# Reading the interface between a helical minibinder and GroES

The target was the co-chaperonin GroES from Coxiella burnetii: MKIRPLHDRVVVRRLEEERTSAGGIVIPDSAAEKPSRGEVISVGPGKPLDNGEVRSLDVKVGDQILFGKYAGTEVKLAGDEYIVMREDDIMGVIEK

The starting design was an 82-residue minibinder: SEVEDYRLWIPIVKLEISDPLASQAELRGEIARLPNSFAGRRRKARDRRIIRMDERMITEIRADLRAYKVEFREAQARAAAQ

The predicted pose of the binder on its target:
Amino acid sequence: MKIRPLHDRVVVRRLEEERTSAGGIVIPDSAAEKPSRGEVISVGPGKPLDNGEVRSLDVKVGDQILFGKYAGTEVKLAGDEYIVMREDDIMGVIEK
Amino acid sequence: SEVEDYRLWIPIVKLEISDPLASQAELRGEIARLPNSFAGRRRKARDRRIIRMDERMITEIRADLRAYKVEFREAQARAAAQ
Repeated sequence: MKIRPLHDRVVVRRLEEERTSAGGIVIPDSAAEKPSRGEVISVGPGKPLDNGEVRSLDVKVGDQILFGKYAGTEVKLAGDEYIVMREDDIMGVIEK
Repeated sequence: SEVEDYRLWIPIVKLEISDPLASQAELRGEIARLPNSFAGRRRKARDRRIIRMDERMITEIRADLRAYKVEFREAQARAAAQ
């Protein structure tokens, strides 16, 4: 199923934190408070502005992003879990 | 389609309100339980600030939903005109 959010909303897949993976890796509690990583799966067409223009998003599909651990809203779509957030919830884009 | 995008997303955006509402309810309960000591008043002030932040978020999400509902009706009208 293809998912395209409205306006400035972004669909993100959470990247594994490695703290409690199936492999048994344990991360200290302090590490659990770090920002989360995610991959952008879909982006909206942009935010409509008061002057009638549409501000396009600065993130694109495929970007890896940092966001607050509890930012966004978890949803399950077609059996897969995603996080829906506004562009303003994104702390930054991870560059290679 | 455009109509189907709104039909999918409006309920999802409604879910975004759940977390800040729950936060407000929890914090209001805590405020009611806290003493009027110096430390208790400081904690109440912090909780009230968070409640205000939650209220602003709820207001923004509700404004988005109002706009989306208007756009949904417009998309339905365009689809019917075809």

The site combined a loop near the target's N-terminus, from Ile3 to Asp8, with strands bearing Arg9, Val11, Val75, Val84 and Arg86. Binder helix 1 covered the hydrophobic residues there, and both binder helices presented acidic side chains to the arginines.

The structures were computed, and every effect below reflects how a prediction rated the interface, with nothing measured. Each trial mutated the parent, meaning the best binder up to that point. GroES residues are labelled as the target's, and all others belong to the binder.

## Around target Arg9, Val84 and Arg86

Trial 1 put serine in place of Asp64 and tryptophan in place of Tyr68. Asp64 had formed a salt bridge with target Arg9, while Tyr68 had hydrogen-bonded to that arginine and rested against target Leu6 and His7. The pair came out behind in the prediction, with no reliable placement of the binder. Disturbing two partners of one arginine may have been costly, but the effects could not be separated.

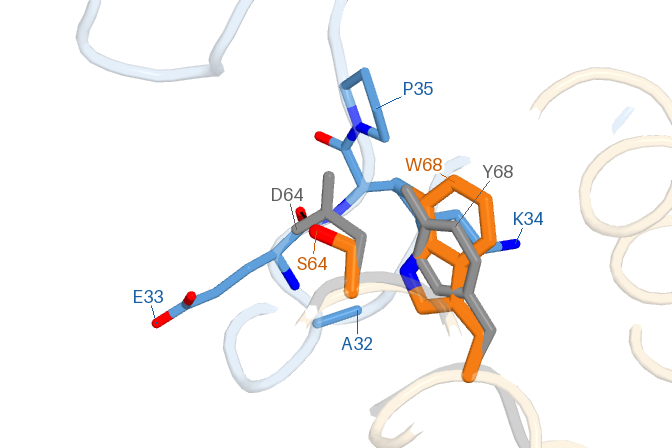
Serine at 64 and tryptophan at 68 (orange) with the old side chains (gray) and target Ala32, Glu33, Lys34 and Pro35 (blue), the old binder overlaid on the new pose. Dashes in these pictures mark polar contacts in a single prediction; the text follows the consensus of the predictions, so the two can differ.

Trial 2 used tryptophan in place of Ile61, which had only grazed target Arg9, and glutamine in place of Tyr68, the neighbor of target Leu6, His7 and Arg9. This design underperformed in silico, and its pose was uncertain. Added bulk at 61 or lost packing at 68 could have been responsible.

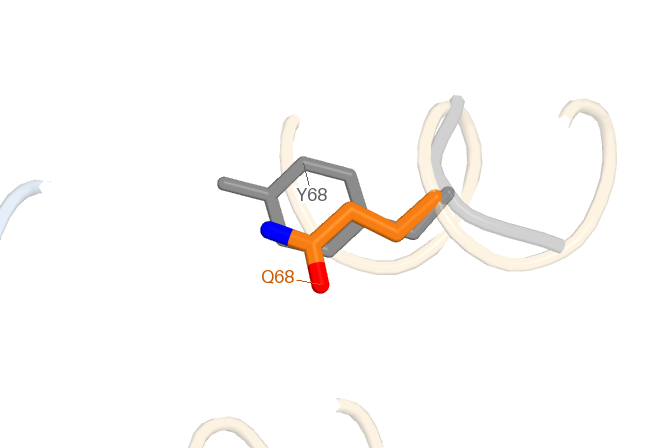
Glutamine in place of Tyr68, with the old binder overlaid on the new pose and no target residue near enough to draw.

In trial 3, aspartate in place of Glu60 shortened the acid paired with target Arg86. The prediction was essentially level, so the parent stayed. The salt bridge survived, suggesting that either length could reach.

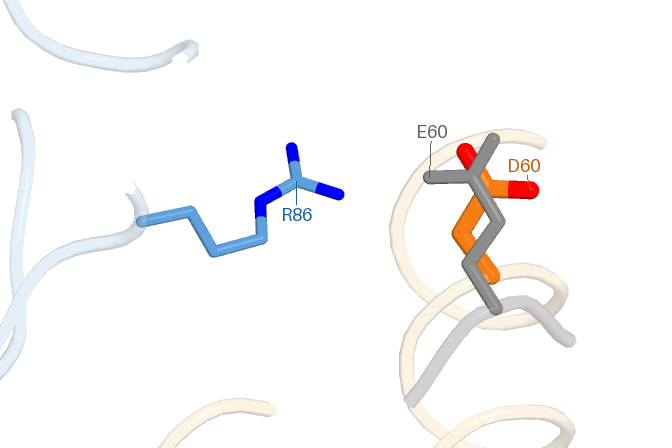
Aspartate in place of Glu60, with target Arg86.

Trial 4 placed methionine in place of Ile12, which had sat against target Val75 and Val84. It fell behind the parent in the prediction and could not be docked with confidence. A compact, branched side chain may have fitted these valines better than a long, flexible one.

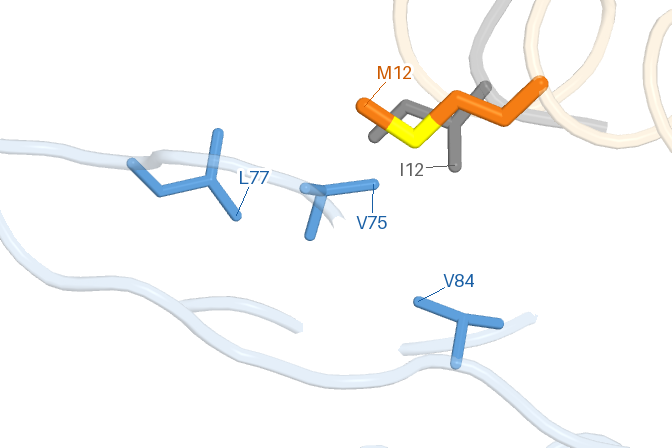
Methionine in place of Ile12, with target Val75, Leu77 and Val84.

Trial 5 tested isoleucine in place of Tyr68, removing the ring on target Leu6 and His7 and the hydrogen bond to target Arg9. It outperformed the starting design in silico and became the parent. Ile68 kept both packing contacts, so the hydrogen bond was apparently dispensable here, although the contacts did not explain the gain.

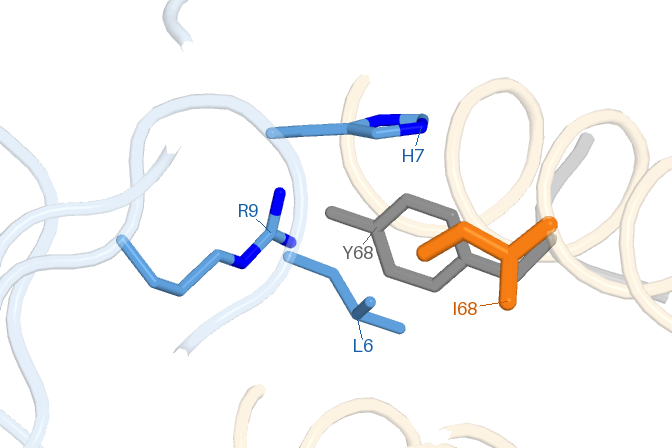
Isoleucine in place of Tyr68, with target Leu6, His7 and Arg9.

## Toward target Tyr70 and Glu33

Trial 6 introduced arginine in place of Pro20, a helix 1 residue with no consistent target contact. The design came out far behind in the prediction. With no dependable pose, the cause remained unclear.

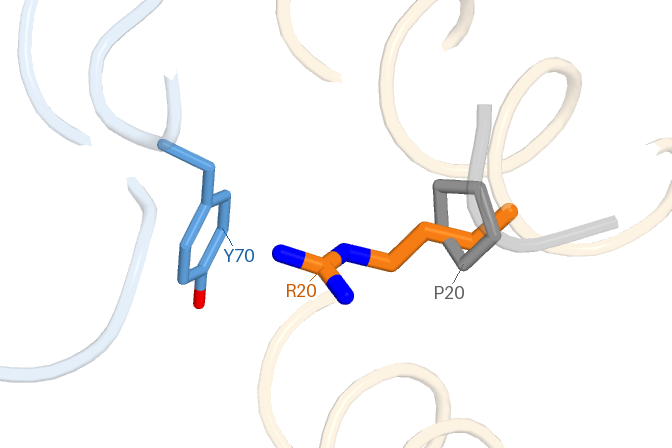
Arginine in place of Pro20, with target Tyr70 and the old binder overlaid on the new pose.

Trial 7 combined arginine in place of Pro20 with aspartate in place of Glu30, neither of which had steadily touched the target. It also underperformed by a wide margin in silico. The pose was again unresolved, and the shorter acid offered no evident rescue.

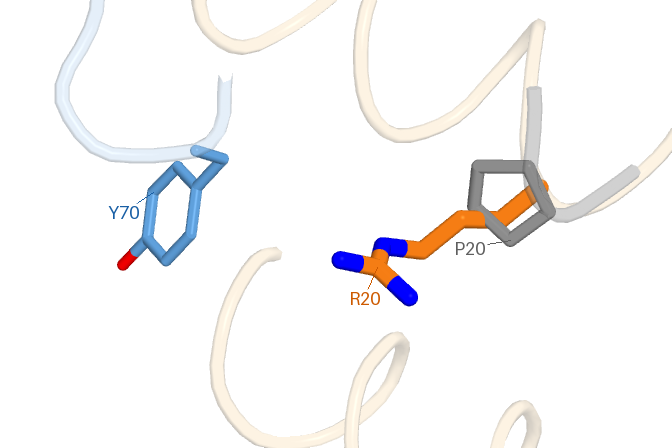
Arginine in place of Pro20 in the double mutant, with target Tyr70 and the old binder overlaid on the new pose.

Trial 8 put leucine in place of Asp54, which had lacked a regular partner, and tyrosine in place of Ile68, which had lain against target Leu6 and His7. The pair came out ahead in the prediction, and both mutations were carried forward. Tyr68 regained its hydrogen bond to target Arg9. Leu54 settled against target Tyr70, joined by Ser23 and Ile50, while Arg46 formed a salt bridge with target Glu33. Leucine probably gave the target's aromatic ring a better surface than a carboxylate had. Since position 68 was back to its original residue, Leu54 was the only difference from the lower-ranked starting design.

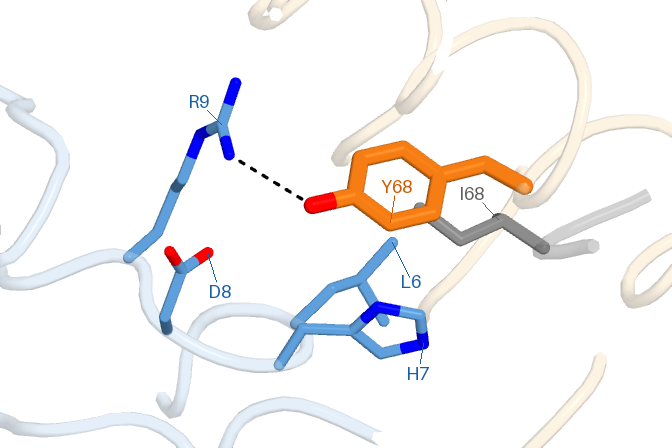
Tyrosine in place of Ile68, with target Leu6, His7, Asp8 and Arg9.

In trial 9, tyrosine in place of Arg46 removed the charge paired with target Glu33. The design finished about even in silico and was not kept. Tyr46 only brushed the glutamate, which suggested that the salt bridge had contributed little.

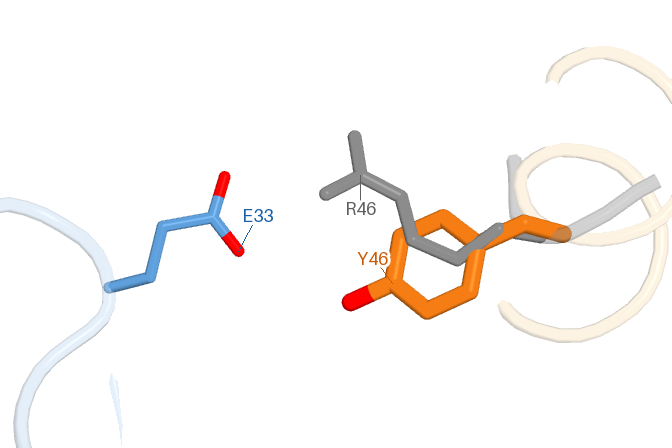
Tyrosine in place of Arg46, with target Glu33.

Trial 10 tried tyrosine in place of Ile50, one of the residues against target Tyr70. The prediction hardly moved, and the parent stood. Tyr50 preserved that packing. Leu8 reached target Ile3 and Arg42 paired with target Asp29, while Arg46 lost its salt bridge, perhaps an even exchange.

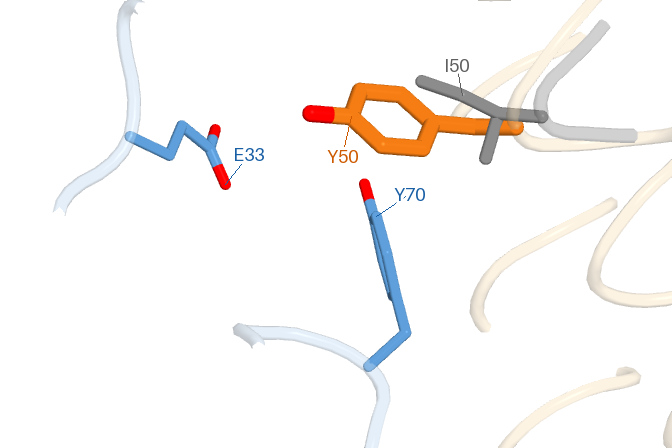
Tyrosine in place of Ile50, with target Glu33 and Tyr70.

## The target's N-terminal loop and neighboring strands

Trial 11 used asparagine in place of Glu71, a hydrogen-bond partner of target His7. It roughly tied in silico and was set aside. Asn71 scarcely reached the histidine, and Tyr68 lost its bond to target Arg9. New contacts may have compensated, as Tyr6 engaged target His7 and Asp5 met target Leu6.

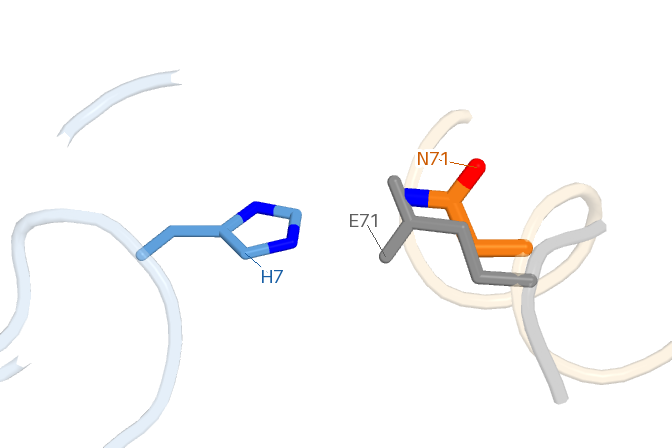
Asparagine in place of Glu71, with target His7.

Trial 12 put leucine in place of Trp9. The indole had spanned target Ile3, Arg4, Pro5, Leu6, Val11 and Val84 and hydrogen-bonded to the backbone of target Arg4. The mutant came out far behind in the prediction. Leu9 reached only target Ile3 and Leu6, and new binder contacts with target Thr73 and Asp29 did not make up the difference. Leucine presumably lacked the breadth to cover this patch, and its side chain could not donate the hydrogen bond.

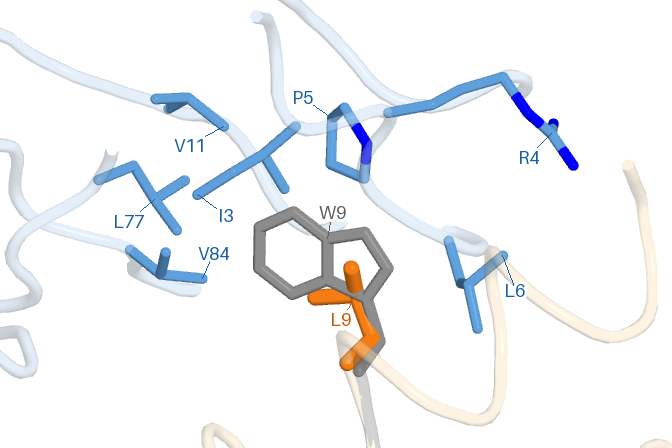
Leucine in place of Trp9, with target Ile3, Arg4, Pro5, Leu6, Val11, Leu77 and Val84.

Trial 13 paired phenylalanine in place of Ile12, then touching target Val84, with aspartate in place of Glu16, a salt-bridge partner of target Arg9. It underperformed heavily in silico, leaving no trustworthy pose. Crowding at 12 and reduced reach at 16 were both plausible causes.

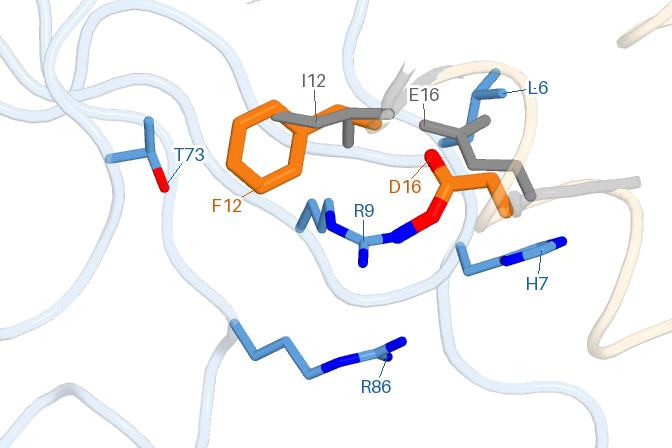
Phenylalanine at 12 and aspartate at 16, with target Leu6, His7, Arg9, Thr73 and Arg86 and the old binder overlaid on the new pose.

## Along target Tyr70 to Thr73

Trial 14 placed arginine in place of Pro20, which still had no steady contact, in the parent carrying Leu54 and Tyr68. It came out ahead in the prediction and was adopted. Arg20 hydrogen-bonded to target Thr73 and to the backbone of target Tyr70 and Ala71. Trp9 and Val13 also gained packing against target Arg9, and Leu15 against target Thr73.

The same mutation had fallen far behind alongside Asp54 and Ile68. A reasonable inference was that Leu54 held the binder against the target's Tyr70 loop, bringing backbone carbonyls within reach of the arginine's donors, though position 68 differed too.

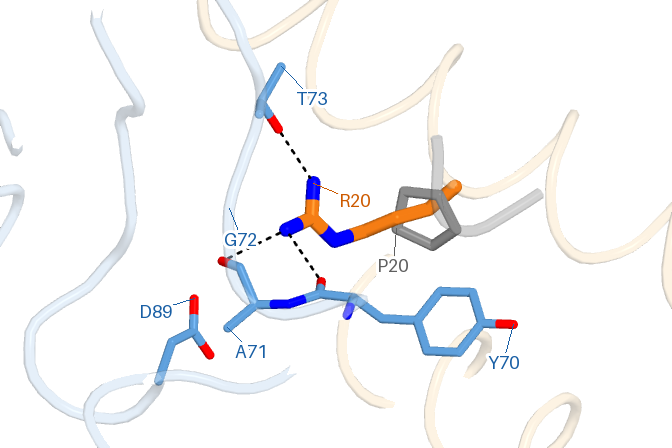
Arginine in place of Pro20, with target Tyr70, Ala71, Gly72, Thr73 and Asp89.

Trial 15 tested tryptophan in place of Glu16, which had paired with target Arg9 and leaned on target Thr73 and Val84. The design trailed far behind in the prediction. Yet Trp16 touched all three and target Met85, with hydrogen bonds to target Thr73 and the backbone of target Val84. The salt bridge was gone, however, and Arg20 lost its bonds to target Tyr70 and Thr73 while gaining one to target Gly72. The extra packing probably could not repay the lost charge pair and the rearranged loop contacts.

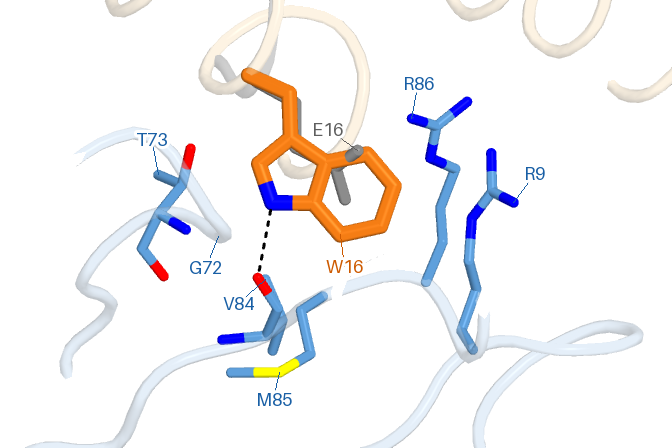
Tryptophan in place of Glu16, with target Arg9, Gly72, Thr73, Val84, Met85 and Arg86.

Trial 16 put histidine in place of Asp19, which had rested on target Thr73, and threonine in place of Arg20, which had bonded to target Tyr70, Ala71 and Thr73. It underperformed slightly in silico. Thr20 made no lasting contact, but His19 stayed on target Thr73 and bonded to the backbone of target Gly72, possibly softening the loss.

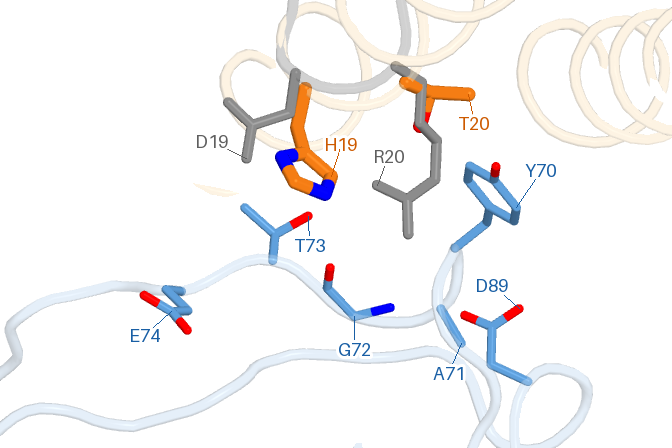
Histidine at 19 and threonine at 20, with target Tyr70, Ala71, Gly72, Thr73, Glu74 and Asp89.

In trial 17, aspartate in place of Leu54 changed a side chain lying against target Tyr70. The prediction put it far behind the parent. Asp54 made no steady contact, and packing by Trp9, Val13 and Glu16 shifted, although Arg20 gained a salt bridge with target Asp89. This single reversal supported the view that nonpolar packing at 54 helped seat the whole binder.

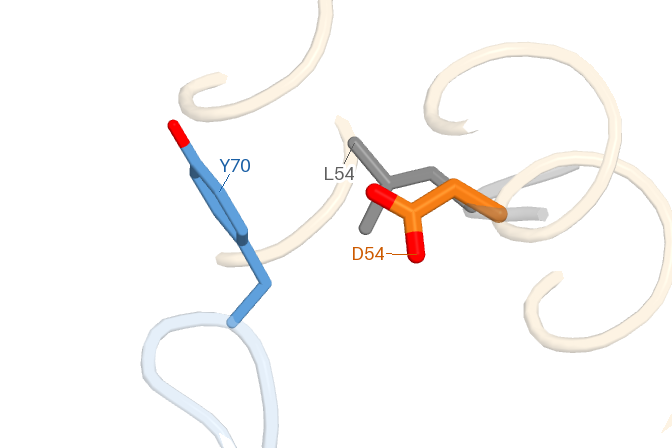
Aspartate in place of Leu54, with target Tyr70.

Trial 18 combined histidine in place of Arg46, by then only skimming target Glu33, with aspartate in place of Ile50, which had contacted target Tyr70. It drew about level in silico and was not adopted. His46 lightly touched target Ser30 and Ala32, while Asp50 remained against target Tyr70, now joined by Met57. Position 50 thus seemed much more tolerant of an acid than position 54.

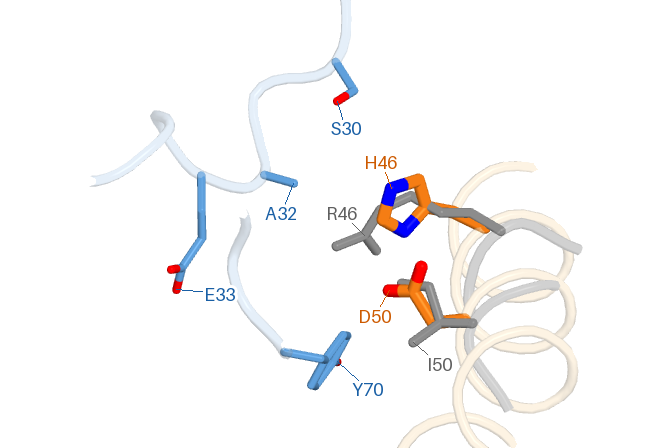
Histidine at 46 and aspartate at 50, with target Ser30, Ala32, Glu33 and Tyr70.

Trial 19 used aspartate in place of both Glu16 and Glu71. Glu16 had engaged target Arg9, Thr73 and Val84, and Glu71 had bonded to target His7. The pair came out behind in the prediction. Both shorter acids kept their polar partners, but Asp16 no longer reached target Val84, Asp5 lost its bridge to target Arg4, and Trp9 lost target Ile3 and Arg9. Maintaining those bonds with shorter side chains may have pulled the binder out of position, though neither mutation was tested alone.

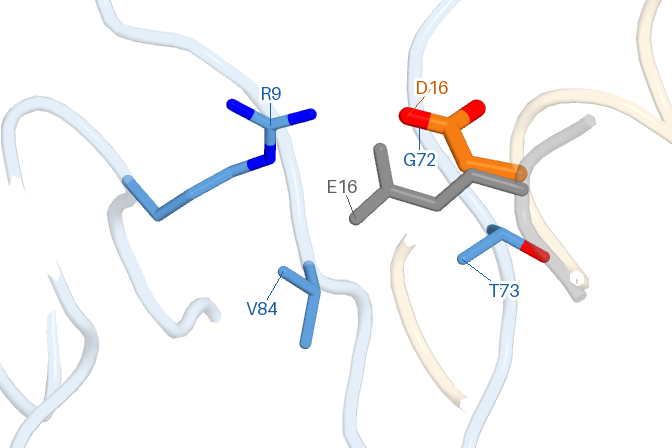
Aspartate in place of Glu16, with target Arg9, Gly72, Thr73 and Val84.

## The interface as a whole

The best design was the one from trial 14, with arginine in place of Pro20 and leucine in place of Asp54. It came out far ahead of the starting design in the prediction, with a confidently modelled interface.

Its sequence was: SEVEDYRLWIPIVKLEISDRLASQAELRGEIARLPNSFAGRRRKARDRRIIRMLERMITEIRADLRAYKVEFREAQARAAAQ

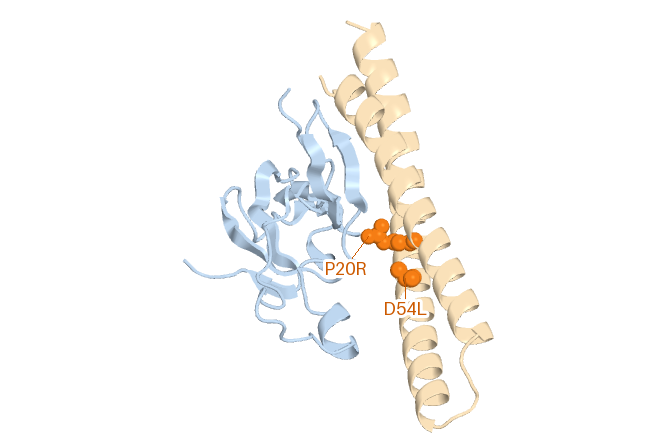
The final complex, with the target pale blue, the binder pale orange and the changed side chains, Arg20 and Leu54, as orange spheres.

The predictions favored a binder held at two hydrophobic patches. Trp9 supplied a broad ring and a hydrogen-bond donor for the target's N-terminal loop, with compact Ile12 beside it, and Leu54 supplied a nonpolar surface for target Tyr70. With Leu54 and Tyr68 present, they also favored a long hydrogen-bond donor at 20, reaching the backbone of target Tyr70 and Ala71.

Between the patches, the preferred designs kept acids opposite the target's arginines: Glu16 and Asp64 at target Arg9, and either acid at 60 for target Arg86. Position 68 accepted tyrosine or isoleucine against target Leu6 and His7, while 46, 50 and 71 allowed some variation. The predictions argued against shrinking Trp9, putting longer or bulkier residues at 12, trading Glu16 for an aromatic ring, or placing an acid at 54.